A phenylalanine, set on a helix between acidic residues and methionines, was the landmark of this site on a HEPN domain-containing protein from Bacillota. The binder was a nanobody (VHH).

Target sequence: MTGYEKYEHWLTLAKYDVETAKILLDAKRYSYVPALCQQSIERMLKGMFVCHTGKEASKTHNIPFLANKLTQNNEFLEKESGKRFRDEKDDKEEFMVDLMFYYMSDYPFSYKKFSERFIEEKVAAELYNNSIKLLEWLESFQTD

Starting nanobody: EVQLVESGGGLVQAGGSLRLSCVASGIIFKDAILAWYRQPPGNERDWVATIGAKAKMYADSVKGRFTVSRDNAKNTLYLQMNSLEPEDTATYYCWDPIEKIWGQGTLVTVSS

Structure prediction before any mutation:
């Protein structure tokens, strides 16, 4: 498979994940929204990595790390799109970290009732909406 | 290699205050999610607090008394502990839930 064909595979999976997140948000099943949004962005970053570098991304759920690894690739940085990504990435990092925070908070840090979720509708909707914006931003780099 | 090193533990009287530090290396600290856990003598590790970029979360038992914070320039996570109680006696650990790395711990003893 070409790098672009591998990217299209990752993109298809990422879109499926975020569409599933929307369905769950609309059905008031908030607990999985962060996990699906996180997975969608993770897959998009992995697709970008293989497309622009020819190599597979690191096996990690750390999405700021994946984004940062792109800014360390010389072939990507030689492109105008790579320079724009590096210049704009810092504005996206707080959201990526806090999305991971909410993704990790689905794990039981302590024993709590299953029905006691800290993810409310407002938080789930904000995570979804900002994930859509981040995915659109990530997708904008495939034209170079 | 990610490393987490806690410090600042010690003996303190009930009602007192103490600040713990966790210095991180081997990661881009501003992008890390970090947590504090504690293990009371003879008990399991209990979650205390977690911090992301802006998001923070606390165990019910420490809300209002403990504050988690970070200094990205120093790669350091803090736990400010106020109004300490004997039940807060424990070894306190820094934890990276993404990389799954523990620090070595720092002992806090609260005397009555």
């Amino acid at each position: 498979m070409t790098g672009y064909e591998k990217y299209e595979h990752w993109l298809t999976l990422a879109k499926y994940d975020v569409e599933t997140a929307k369905i769950l948000l609309d059905a008031k099943r908030y607990s999985y929204v962060p996990a699906l949004c996180q997975q969608s962005i993770e897959r998009m970053l992995k697709g970008m990595f293989v497309c622009h570098t020819g190599k597979e991304a690191s096996k990690t759920h750390n999405i700021p790390f994946l984004a940062n690894k792109l800014t360390q690739n010389n072939e990507f940085l030689e492109k105008e799109s790579g320079k724009r990504f590096r210049d704009e990435k810092d504005d996206k990092e707080e959201f990526m970290v806090d999305l991971m925070f909410y993704y990790m908070s689905d794990y039981p840090f302590s024993y709590k009732k299953f029905s006691e979720r800290f993810i409310e509708e407002k938080v789930a909707a904000e995570l979804y909406n900002n994930s859509i914006k981040l995915l659109e931003w990530l997708e904008s780099f495939q034209t170079d | 290699e990610v490393q987490l090193v806690e410090s600042g533990g010690g003996l303190v009287q009930a009602g007192g205050s103490l600040r713990l530090s966790c210095v991180a290396s081997g990661i881009i600290f501003k992008d890390a999610i970090l947590a504090w856990y504690r293990q009371p003598p003879g008990n399991e590790r209990d979650w205390v607090a977690t911090i992301g970029a802006k998001a923070k979360m606390y165990a019910d038992s420490v809300k209002g008394r403990f504050t988690v914070s970070r200094d990205n320039a120093k790669n350091t996570l803090y736990l400010q502990m106020n109004s300490l109680e004997p039940e807060d006696t424990a070894t306190y650990y820094c934890w990276d839930p993404i990389e799954k790395i523990w620090g070595q711990g720092t002992l806090v003893t609260v005397s009555s």

Every structure and effect on binding here was computed, not measured, and reflects a prediction model's judgment of the interface. Numbering runs sequentially along each chain, without an antibody scheme. Each step mutated the baseline, the best nanobody so far.

Step 1 made A55F in CDR2, where the alanine had rested against target D98, F101 and Y102, with a backbone hydrogen bond to D98. The predicted outcome was a large loss of affinity. The model could not place the variant confidently, perhaps because a rigid ring was too bulky there.

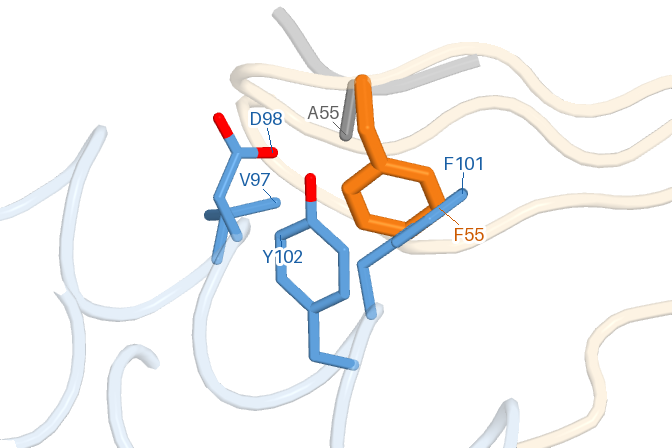
A55F overlaid on the earlier pose near target D98, F101 and Y102, with the old side chain gray, the new one orange and target residues blue. These views use one predicted model apiece and draw its polar contacts as dashes; the text counts only contacts that most of the models share.

Step 2 tried K30H/K54R. K30 in CDR1 had formed salt bridges with target D90 and E93, while K54 in CDR2 had paired with E94 and made a backbone hydrogen bond to D98. Per the model, binding moved downward. R54 kept both interactions, but H30 held no lasting contact. Losing a positive charge beside acidic residues was the likelier cause, though neither mutation was tested alone.

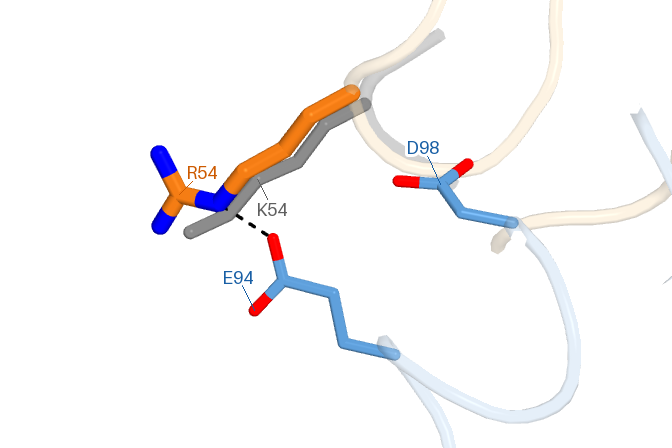
K54R with target E94 and D98.

Step 3 introduced G52A at a CDR2 glycine that had only grazed target V97, D98 and F101. Our model estimated that binding was greatly diminished. No reliable pose emerged. The loop may have needed glycine's backbone freedom, or lacked room for even a methyl group.

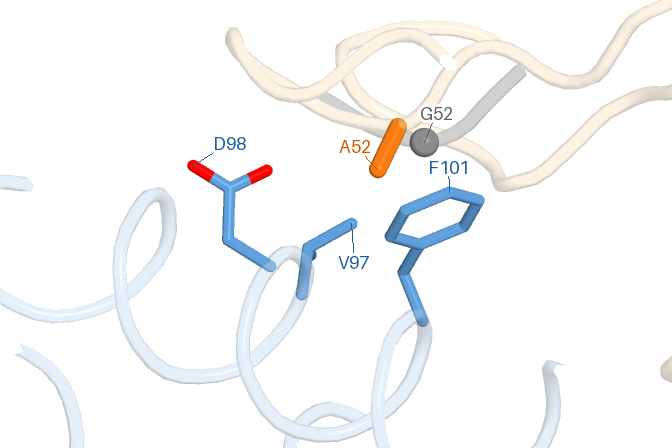
G52A beside target V97, D98 and F101.

Step 4 applied D31W/A55N, still to the starting design. D31 in CDR1 had touched target P64 and sat near the like-charged E93; A55 had lain against D98, F101 and Y102. With these mutations, predicted affinity climbed, and the variant became the baseline. W31 spread over target P64, F65, N68 and E93 and hydrogen-bonded to E93, whereas N55 kept only F101. Trading charge repulsion for broad aromatic packing probably drove the gain, although the two effects were not separated.

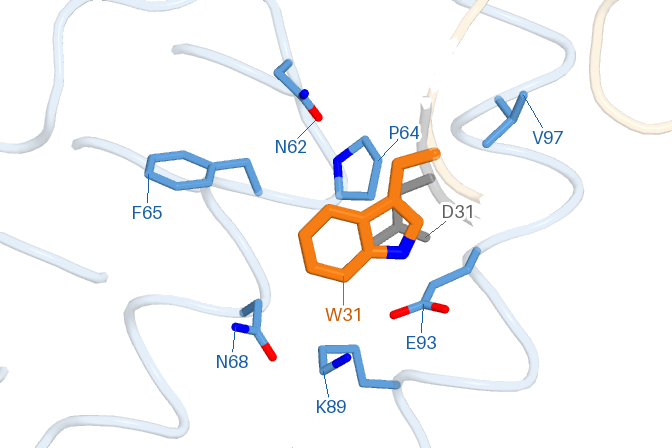
D31W among target P64, F65, N68 and E93.

Step 5 made T50I/Y58L in CDR2. T50 had leaned on target F101, and Y58 had no consistent partner. The prediction was essentially no change in affinity, so the baseline stood. I50 still met F101, L58 stayed unengaged, and binder M57 shifted from target F101 to F114. Isoleucine, branched like threonine, apparently did the same job.

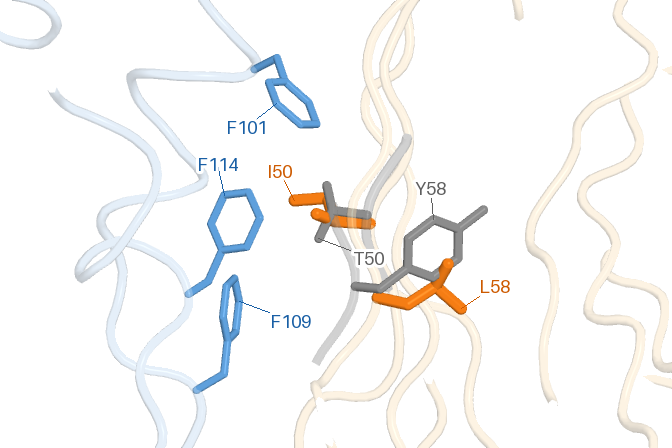
T50I/Y58L with target F101, F109 and F114.

Step 6 tested I51N/N55T. I51 had just brushed target F101, and N55 had packed against it. Modelled binding moved sharply downward. N51 still brushed F101 and T55 added target Y102, so the contacts did not explain the loss. Possibly the isoleucine had supported CDR2 from within.

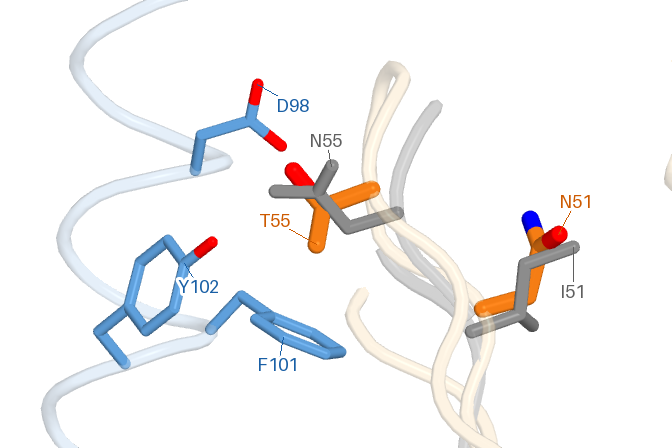
I51N/N55T near target D98, F101 and Y102.

Step 7 brought G52N/K56N to two residues lightly touching target F101, with G52 also near V97. The model estimated far weaker binding. It found no convincing arrangement of the complex. A need for glycine at position 52 would fit step 3 as well, though K56N may have contributed.

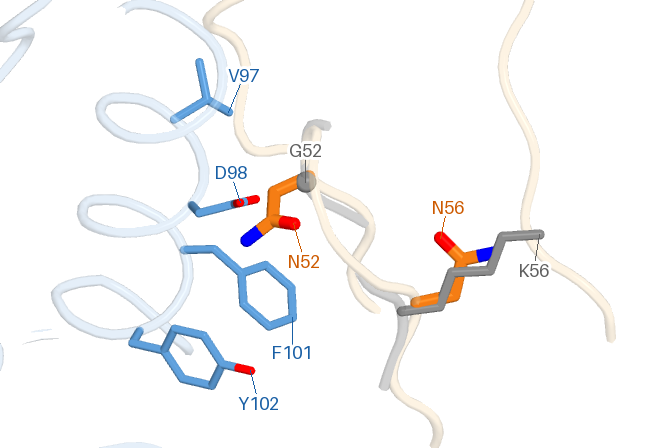
G52N/K56N overlaid on the earlier pose, with target V97, D98, F101 and Y102.

Step 8 tried N55M/Y58G, where N55 had contacted target F101 and Y58 had held no steady contact. Predicted affinity was roughly preserved, and the baseline stayed. M55 packed against target D98, F101 and Y102 and restored the backbone hydrogen bond to D98, while G58 skimmed E116. The added contacts may have been offset by methionine's flexibility or the missing tyrosine.

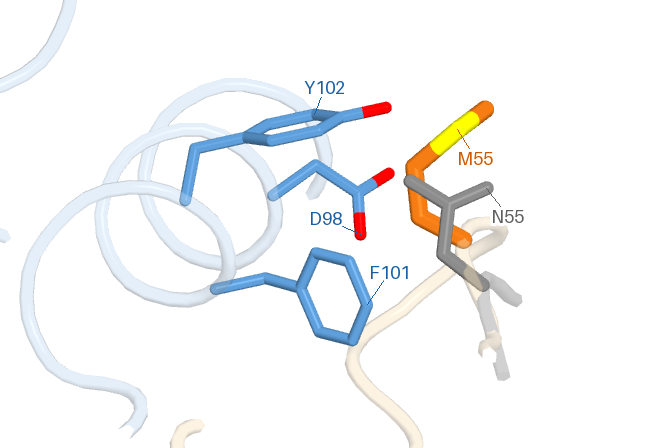
N55M with target D98, F101 and Y102.

Step 9 made W31Y/I33W in CDR1. W31 had covered target P64, F65, N68 and E93, and I33 had nestled against V97, M100 and F101. The predicted outcome was a large loss of affinity. The variant had no dependable pose. Tryptophan may have overfilled position 33, or tyrosine may have substituted poorly at 31.

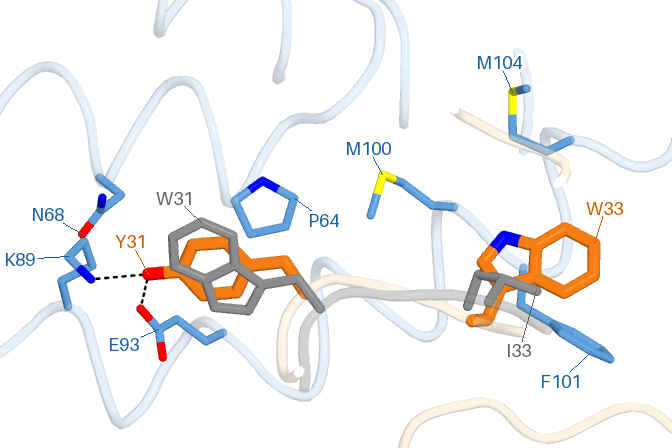
W31Y/I33W among target P64, N68, E93, M100 and F101.

Step 10 combined G52P/I98E. G52 had grazed target V97 and F101, while I98 in CDR3 had packed against N62, M100 and M104. Per the model, binding fell steeply. P52 now pressed on F101, binder N55 lost that contact, and E98 only skimmed target N62 and M104. Proline may have distorted CDR2, and a carboxylate probably suited the methionines poorly.

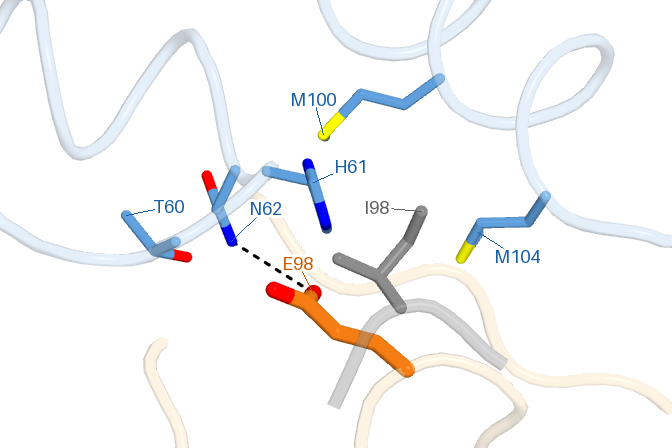
I98E beside target N62, M100 and M104.

Step 11 introduced N55V/M57Q at two CDR2 residues that had both rested on target F101. Our model estimated that the pair boosted binding, and it joined D31W in the baseline. V55 packed against target D98, F101 and Y102 and regained the backbone hydrogen bond to D98; Q57 kept F101. Methionine at 55 had made the same contacts without a gain, so valine's compact shape, the glutamine, or both may have mattered.

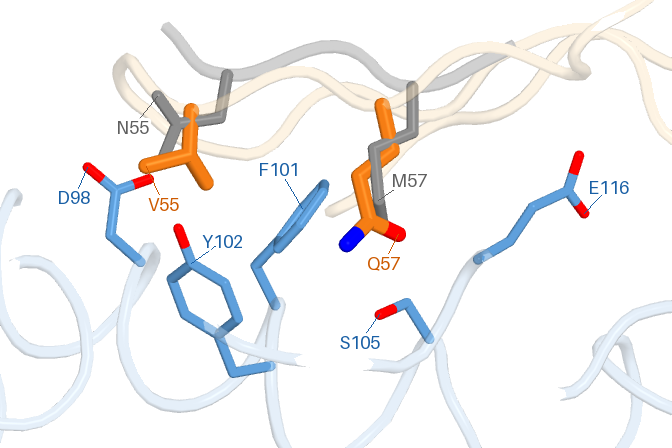
N55V/M57Q with target D98, F101 and Y102.

Step 12 made W95A in CDR3, where the tryptophan had lain against target F109. With this mutation, computed affinity dropped. A95 made no persistent contact, suggesting that the large ring had supplied useful packing or shaped the loop.

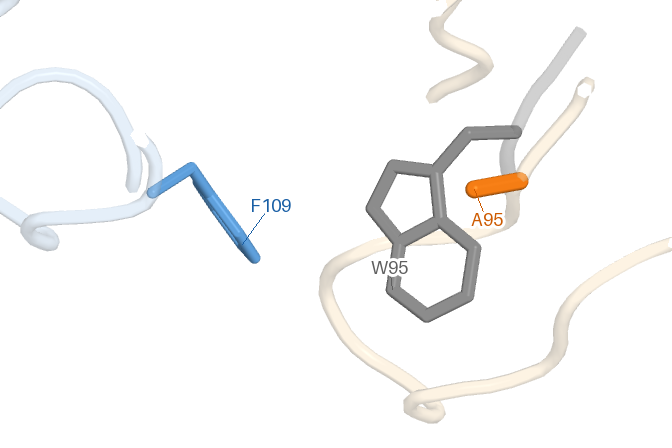
W95A beside target F109.

Step 13 tested P97E, also in CDR3; in the baseline, the proline had packed against target F109. The predicted outcome was a gain of affinity, and the mutation was carried forward. E97 merely brushed target M104, so the contacts offered no clear explanation.

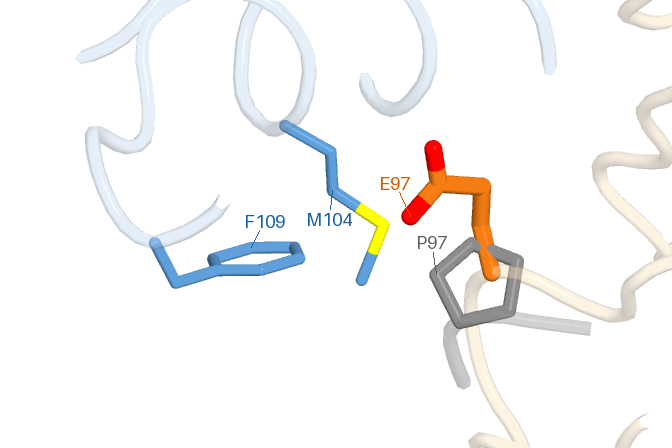
P97E with target M104 and F109.

Step 14 tried W31K, replacing the ring that had covered target P64, F65, N68 and E93. Relative to the baseline, modelled binding moved downward. K31 hydrogen-bonded to target N68 and formed a salt bridge with E93, but lay near the target's positive K89. Binder K30 lost its own bridge to E93, and framework W47 shifted from target K113 to K112. The new polar contacts apparently could not repay the lost packing.

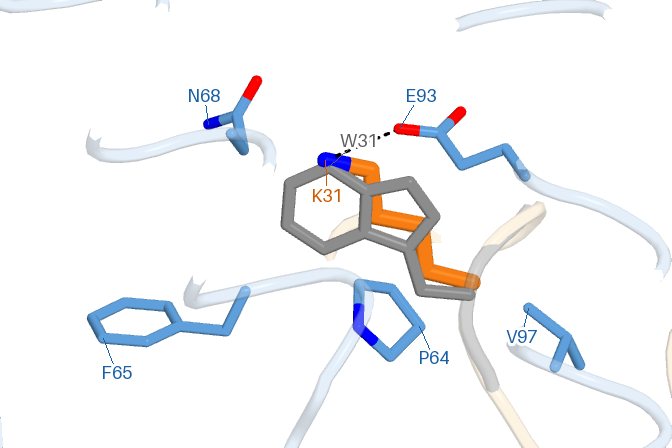
W31K among target P64, F65, N68 and E93.

Step 15 made A53D/V55I. A53 had sat against target E94 and V97, and V55 against D98, F101 and Y102, each with a backbone hydrogen bond to D98. The model estimated that binding was greatly diminished. It could not settle on a pose. Aspartate was plausibly repelled by target E94 and D98, though isoleucine may also have fitted poorly.

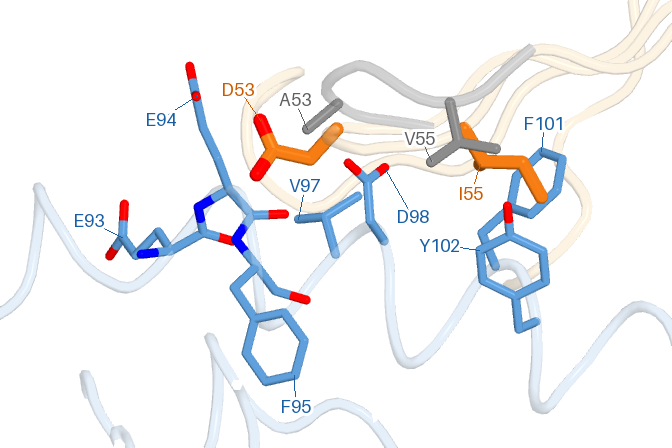
A53D/V55I overlaid on the earlier pose, with target E94, V97, D98, F101 and Y102.

The best design overall came from step 13. It carried D31W/A55V/M57Q/P97E and was predicted to bind far better than the start.

Final nanobody: EVQLVESGGGLVQAGGSLRLSCVASGIIFKWAILAWYRQPPGNERDWVATIGAKVKQYADSVKGRFTVSRDNAKNTLYLQMNSLEPEDTATYYCWDEIEKIWGQGTLVTVSS

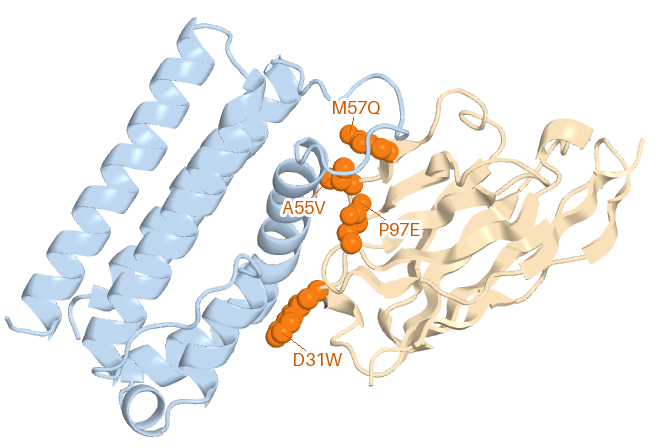
The final complex, with the target pale blue, the binder pale orange and side chains that differ from the start as orange spheres.

Taken together, the predictions favored a binder that surrounded target F101 with modest side chains, here I33, T50, V55 and Q57, while binder positions 53 to 55 made backbone hydrogen bonds to target D98. In CDR2 they favored keeping I51, G52 and a small, uncharged A53. In CDR1 they preferred tryptophan at 31 over the target's P64, F65 and N68, with a positive K30 facing E93. In CDR3 they favored hydrophobic I98 against target M100 and M104, a retained W95 and, for unclear reasons, glutamate at 97.

The clearest things to avoid were replacing G52, phenylalanine at 55, lysine at 31 and alanine at 95. On the weaker evidence of paired mutations, the predictions also disfavored acidic residues at binder positions 53 and 98, a bulky ring at 33, a polar residue at 51 and loss of the charge at 30.